Q: What surface does this nanobody cover on its target, a bacterial site-specific recombinase?

Target: MRSIPAAEAEAAVVAHLHRMVRSPEVAVRTWRTLRETDATIAERDVRAALARLDKVWDELFPAEQNRLLQIMVQKVVLSPESLDIHFRSEGLDTVVGELRAAMTGTECCAA

Starting nanobody: QVQLVESGGGLVQPGRSLRLSCAASGYTGNSLITAWYRQAPGKQRELVASIFSDGVTYYADSVKGRFTISRDNGKNTVYLQMNSLKPEDTAVYYCNVKFYSYWGQGTQVTVSS

Co-folded model of the target and the binder:
């Protein structure tokens, strides 16, 4: 692959994000990091936060998606042979932590 | 540049209602999370309610059934309807749009007989 159109690069980043947030290994790693500052955080809370992000991602306006990607993605490296996506571990931890915190309490219907 | 302005606070008697507003300007998106917090004198700021971009809401146990968070996308405004107010609801109320580091100045709610 000698060049990648912008739309294909964006789709690849989004696809990697979905795989990452669905990964059990990412959930465990994120949980281990977050509990260092709040020992009351359970692994299931982290998985719920990741699932929430995964569920709503495609419904966000592009500006909101871009803001979240700025937090979570360090860089995208394009070469003639590959597309490499480098994520910020602390960026993902921050997003998941804020999602979990906002989900504290009782879920209610859309109102 | 984004600004958030809270309004609707005041002094009310127990059992009464207030509606708080959080009006955003300079921002034209559906934020992933908008939340209301409160801070009473001598206490830490606590989450009261949150609303996600898809309309799903969450509430602290202390306010569930009494408070309702909602959004008017046409006016870029998030509301907190506070019913059956109690003296323990006395606090400064703040809204926050997550991941944009935007906070308003807060609005005082005082519930006293």
């Amino acid at each position: 692959m000698r060049s990648i159109p912008a739309a294909e690069a964006e789709a690849a980043v989004v696809a990697h994000l979905h795989r990452m947030v669905r990964s059990p290994e990412v959930a465990v790693r994120t949980w281990r990091t977050l509990r260092e500052t709040d020992a009351t955080i359970a692994e299931r809370d982290v998985r719920a936060a990741l699932a929430r992000l995964d569920k709503v991602w495609d419904e966000l306006f592009p500006a909101e998606q871009n803001r979240l990607l700025q937090i979570m993605v360090q860089k995208v490296v394009l070469s003639p042979e590959s597309l490499d996506i480098h994520f910020r571990s602390e960026g993902l931890d921050t997003v998941v932590g804020e999602l979990r915190a906002a989900m504290t309490g009782t879920e209610c219907c859309a109102a | 540049q984004v600004q958030l302005v809270e309004s609707g606070g005041g002094l009310v008697q127990p059992g009464r209602s207030l509606r708080l507003s959080c009006a955003a300007s300079g921002y034209t998106g559906n934020s992933l999370i908008t939340a209301w917090y409160r801070q009473a004198p001598g206490k830490q700021r606590e989450l009261v309610a949150s609303i996600f971009s898809d309309g799903v809401t969450y509430y602290a146990d202390s306010v569930k059934g009494r408070f309702t968070i909602s959004r008017d996308n046409g006016k870029n405004t998030v509301y907190l309807q506070m019913n059956s107010l109690k003296p323990e609801d006395t606090a400064v109320y703040y809204c926050n749009v997550k991941f944009y580091s935007y906070w308003g100045q807060g609005t005082q709610v005082t519930v006293s007989s």

A: It covers a mostly helical surface, where the target's Leu60, Leu68, Ile71, Val95 and Leu99 lie among the charged Arg52, Glu64 and Glu98, and reaches the strand from Thr106 to Cys108. Numbering is sequential along each chain, with no antibody scheme. All structures and binding effects here are computed, not measured.

Q: With that nanobody as the parent, what happens to affinity with N30S and Y58F?

A: Predicted affinity falls sharply. The parent's Asn30 only grazes the target, while its Tyr58, in CDR2, rests against target Met103 and Glu107. Losing the tyrosine hydroxyl may matter, but the candidate cannot be placed reliably, so the cause is unclear.

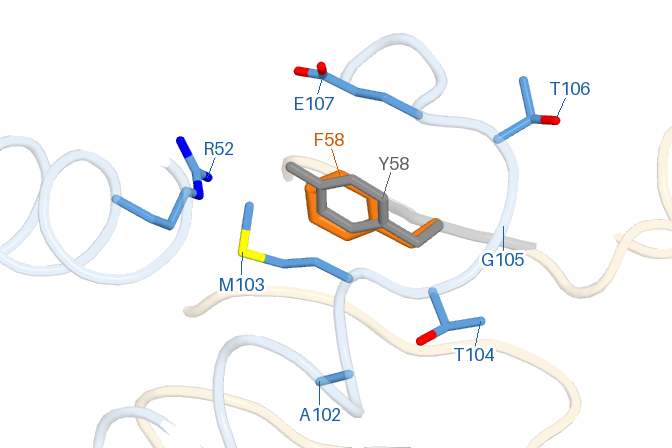
Y58F on the parent's pose near target Met103 and Glu107, with the old side chain gray, the new orange and target residues blue. These views use one predicted model apiece and draw its polar contacts as dashes; the description keeps to bonds found in a majority of the models.

Q: How do L32P, F52L and F99P rate?

A: Very harmful, the prediction says, with no dependable pose. The parent's Leu32, Phe52 and Phe99 all cover hydrophobic target residues. Proline lacks a backbone NH and restricts loop shape, so it could also disturb the backbone hydrogen bonds from binder Leu32 to target Glu64 and binder Phe99 to target Arg67.

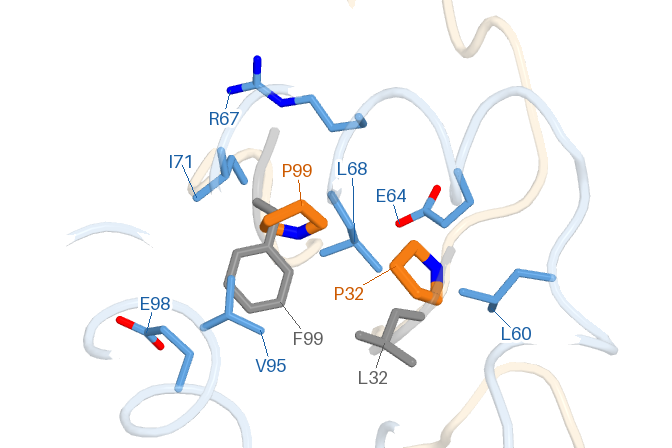
L32P and F99P on the parent's pose near target Leu60, Leu68 and Ile71.

Q: Is a candidate with Y59I, K98S and F99L tighter or looser than the parent?

A: Much looser, as modelled, and its placement is uncertain. Binder Tyr59 bonds to target Thr106 through backbone, which isoleucine could preserve. But serine cannot replace the binder's Lys98 salt bridge to target Glu98, and leucine may cover target Leu68, Ile71 and Val95 less fully than phenylalanine.

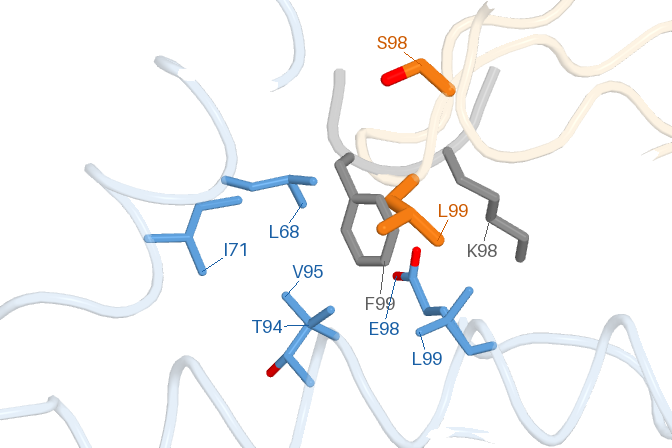
F99L and K98S near target Ile71, Val95 and Glu98.

Q: True or false: D54K, F99L and Y100D strengthen binding.

A: False; predicted binding is far weaker, with no trustworthy pose. The parent's Asp54 forms a salt bridge with target Arg52, and its Tyr100 hydrogen bonds to target Glu64. Both replacements would bring like charges together, plausibly compounding the loss of the binder's Phe99 ring.

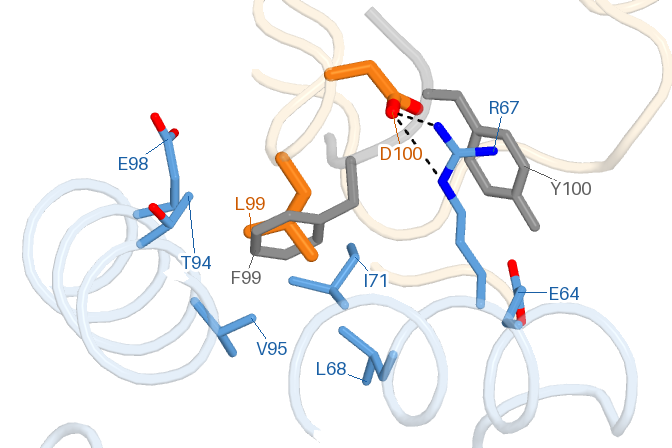
F99L and Y100D near target Glu64, Arg67 and Leu68.

Q: What do G29T, Y58K and F99Y do to affinity?

A: Computed affinity drops steeply, and no clear pose emerges. Binder Gly29 merely brushes target Phe61. Lysine removes the ring lying against target Met103, while tyrosine brings a hydroxyl toward the greasy patch at target Leu68 and Ile71. Any of these could contribute.

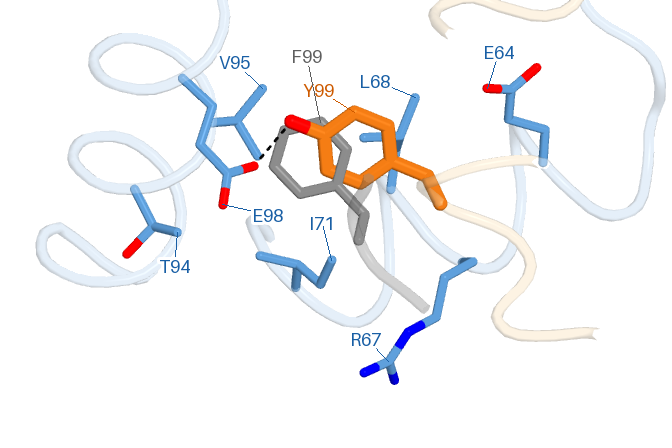
F99Y near target Leu68, Ile71 and Val95.

Q: How would you rate L32H with T57V?

A: Harmful, by prediction. The parent's Leu32, in CDR1, touches target Val56, Leu60, Leu68 and Leu99 and bonds to Glu64; histidine retains only Leu60. Binder Val57 keeps the backbone bond to target Cys108 and adds packing there. The more polar histidine probably suits its hydrophobic surroundings poorly.

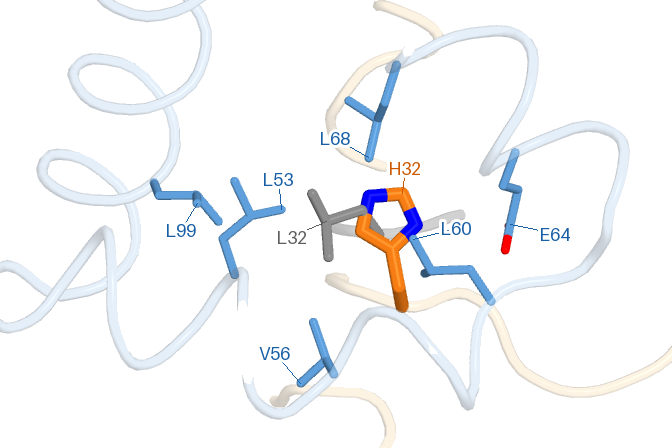
L32H near target Val56, Leu60 and Leu99.

Q: Do I33F, Y59F and Y100W make a tighter or looser binder?

A: Far looser, the model suggests. The parent's Ile33 sits against target Leu99 and Ala102, and its Tyr100 against target Glu64 and Arg67. Bulkier replacements may crowd these sites, though without a credible pose that remains a guess.

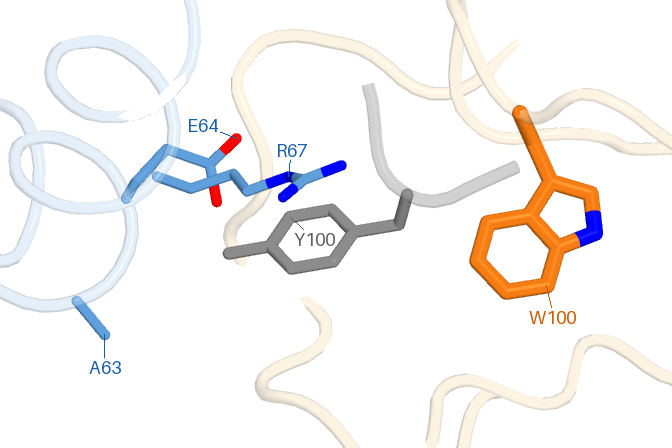
Y100W on the parent's pose near target Ala63, Glu64 and Arg67.

Q: True or false: Y27R, L32I and Y59N strengthen binding.

A: True, predicted binding improves, and this candidate becomes the parent. Binder Ile32 keeps hydrophobic contact with target Val56, Leu60 and Leu99, and binder Asn59 keeps the backbone bond to target Thr106. Binder positions 27 and 32 lose their hydrogen bonds to target Glu64, and position 32 leaves target Leu68. Binder Asp54 no longer sits close to the like-charged target Glu59, which may help, but the contacts do not fully explain the gain.

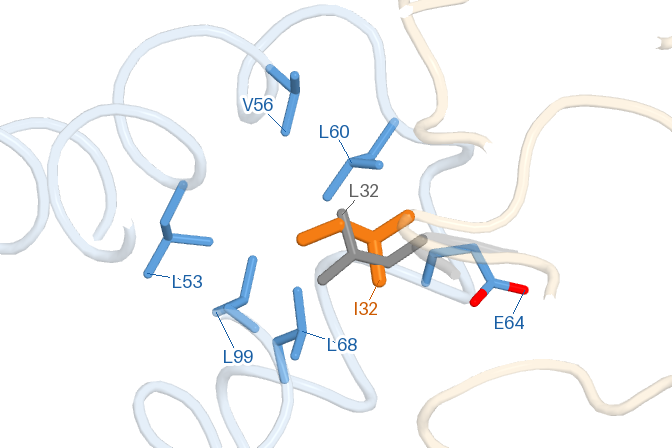
L32I near target Val56, Leu60 and Leu99.

Q: How does affinity respond to T28W, T57M and K98Y?

A: It is predicted to fall a long way. Binder Trp28 finds no lasting contact, while binder Met57 preserves the backbone bond to target Cys108. Binder Tyr98 touches target Glu98 and Ala102 but cannot form the lysine's salt bridge, a likely source of the loss.

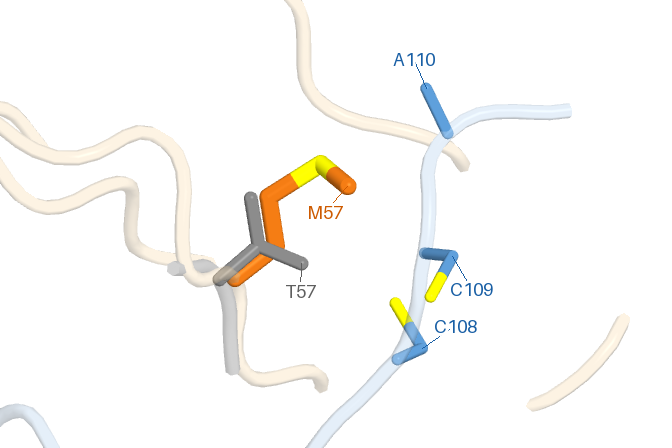
T57M near target Cys108, Cys109 and Ala110.

Q: What rating do I33L, F52M and T57Y get?

A: Harmful, most likely, in the model. Binder positions 33 and 52 both lose target Leu99, and binder Tyr57 makes no stable contact. The nanobody shifts, gaining backbone bonds from its Asn30 but pulling its Leu47 and Ser50 off target Ala102. The hydrophobic replacements may simply have unsuitable shapes.

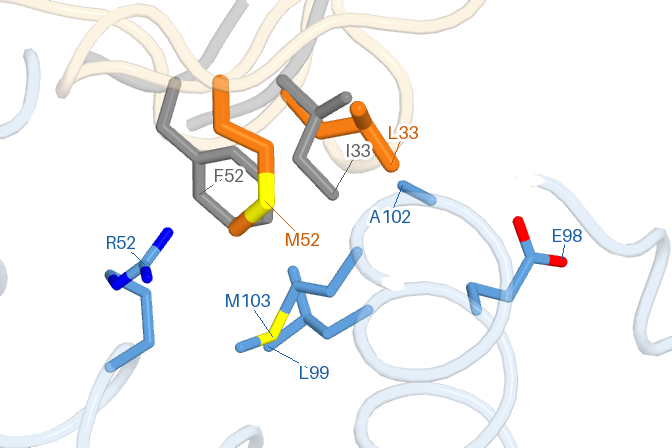
F52M and I33L near target Leu99, Ala102 and Met103.

Q: Tighter or looser with I33R, Y58R and Y100N?

A: Much looser by prediction, with no settled pose. Arginine puts a charge where binder Ile33 meets the nonpolar target Leu99 and Ala102, which is probably costly. The binder also gives up the rings resting on target Met103 and Arg67.

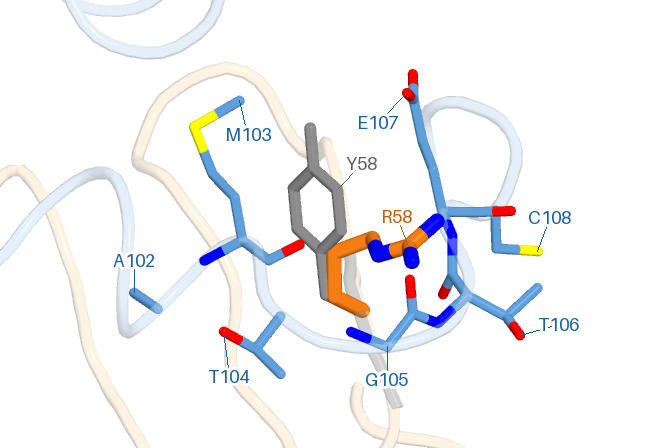
Y58R on the parent's pose near target Met103 and Glu107.

Q: True or false: V56N with Y58K strengthens binding.

A: False; modelled binding weakens greatly, and the pose is unresolved. The parent's Val56 lies against target Arg52 and Glu107, and its Tyr58 against target Met103 and Glu107. Lysine might seem a natural partner for that glutamate, but the result suggests this area prefers nonpolar packing.

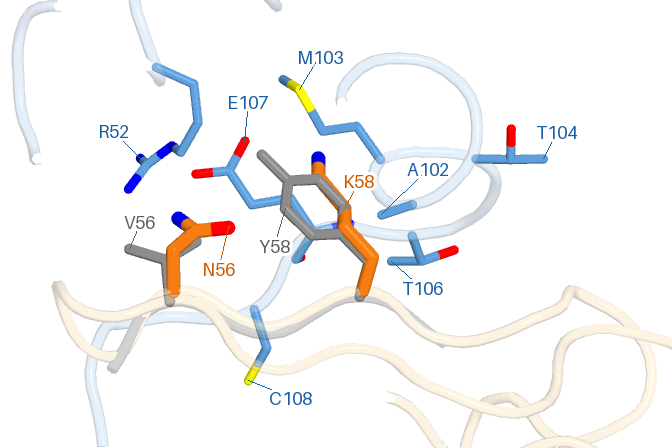
Y58K and V56N on the parent's pose near target Arg52, Met103 and Glu107.

Q: Where does affinity go with T57Y and Y100P?

A: Predicted affinity rises, making this the new parent. Binder Tyr57 keeps the backbone bond to target Cys108 and now nestles against it too. Binder Pro100 gives up the tyrosine's bond to target Ala63 and its packing with Glu64, only skimming Arg67, while binder Lys98 fits closer against target Glu98. Proline may steady CDR3, but neither mutation can be credited alone, and T57Y also appears in an earlier losing candidate.

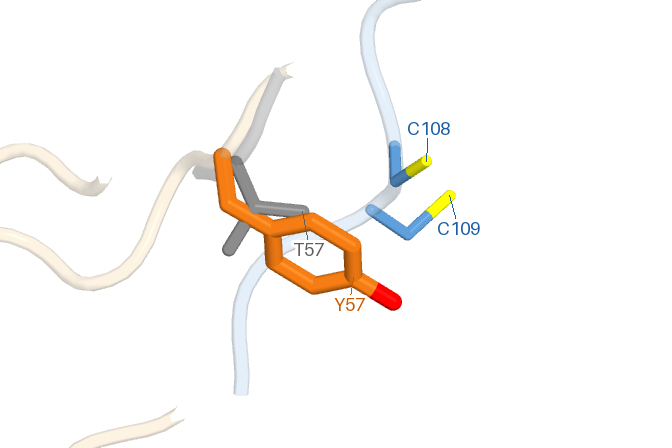
T57Y near target Cys108 and Cys109.

Q: How do you rate N30S, V56G and Y58N?

A: Strongly harmful, as computed. Binder Ser30 loses the hydrogen bond that asparagine makes to target Phe61 in this parent. Binder Gly56 scarcely reaches target Arg52 and Ala110, and binder Asn58 touches only target Met103, so both lose target Glu107. The smaller side chains apparently leave too much uncovered.

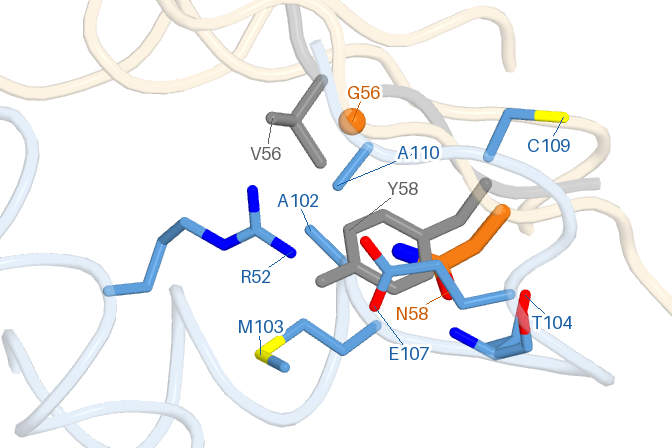
Y58N and V56G near target Arg52, Met103 and Glu107.

Q: Is the candidate with Y57T and Y58K tighter or looser?

A: The prediction is far looser. Binder Thr57 loses its hold on target Cys108, and binder Lys58 touches target Met103 without pairing with Glu107. Packing around target Ala102 also thins, suggesting that this side of the interface loosens as a whole.

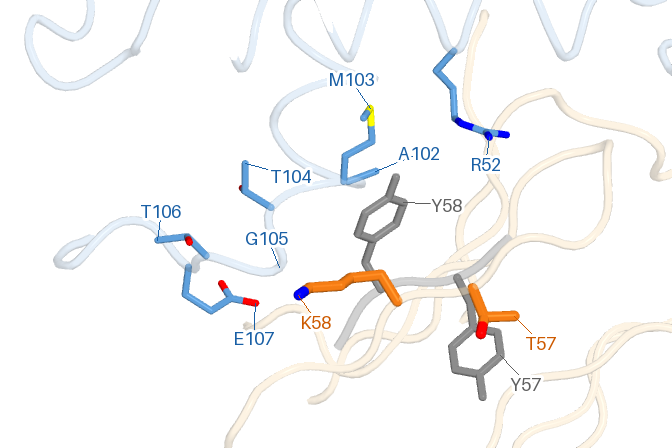
Y58K and Y57T near target Met103, Thr106 and Glu107.

Q: True or false: I33V, D54I and F99W strengthen binding.

A: False; binding is expected to be far weaker, and no convincing pose is found. Valine shortens the side chain facing target Leu99, isoleucine cannot form the salt bridge to target Arg52, and tryptophan may be too large for the site at target Leu68, Ile71 and Val95.

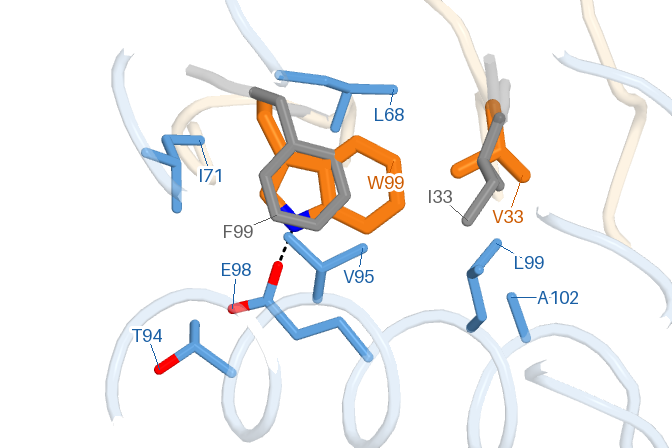
F99W and I33V near target Ile71, Val95 and Leu99.

Q: What happens to affinity with I32L, Y57T and P100S?

A: Computed affinity falls sharply. Binder Leu32 regains its backbone bond to target Glu64 but loses target Val56. Binder Ser100 touches target Ala63 and Glu64, while binder Thr57 again lets go of target Cys108. Threonine holds that bond in the starting nanobody, so its effect seems to depend on the other residues.

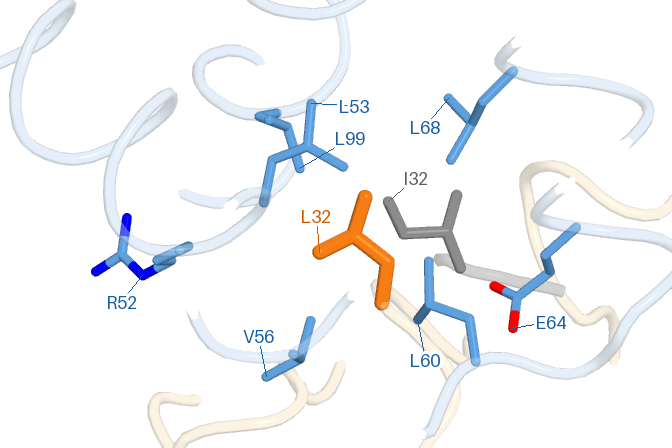
I32L near target Val56, Leu60 and Glu64.

Q: Which design comes out best?

A: The one carrying Y27R, L32I, T57Y, Y59N and Y100P. It has a confidently modelled interface and far better predicted binding than the start.

Final nanobody: QVQLVESGGGLVQPGRSLRLSCAASGRTGNSIITAWYRQAPGKQRELVASIFSDGVYYNADSVKGRFTISRDNGKNTVYLQMNSLKPEDTAVYYCNVKFPSYWGQGTQVTVSS

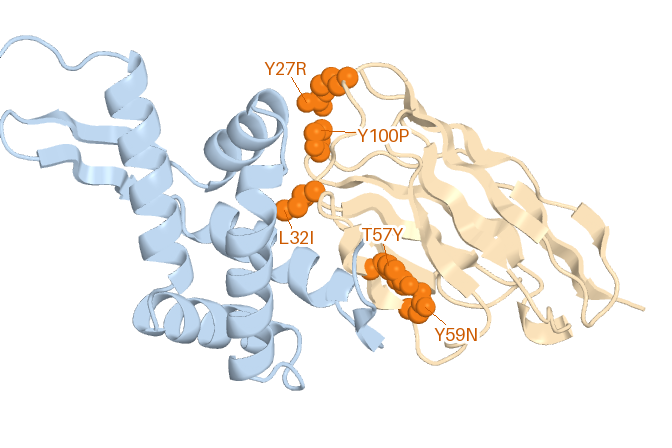
The final complex, with the target pale blue, the binder pale orange and side chains that differ from the start as orange spheres.

Q: What does this target want from a binder?

A: The predictions favor a hydrophobic center: binder Ile32, Ile33 and Phe52 around target Leu99, and binder Phe99 against target Leu68, Ile71 and Val95. Flanking it are salt bridges from binder Asp54 to target Arg52 and binder Lys98 to target Glu98. Along the target's strand, they favor binder Val56 and Tyr58 against Glu107, with backbone bonds from binder positions 57 and 59, where side chains can vary. Tyrosine is dispensable at binder positions 27 and 100.

They disfavor polar or charged residues in the center, broken salt bridges, and replacing binder Tyr58 or Phe99, even with similar rings. Because mutations always come in groups here, each preference is an inference.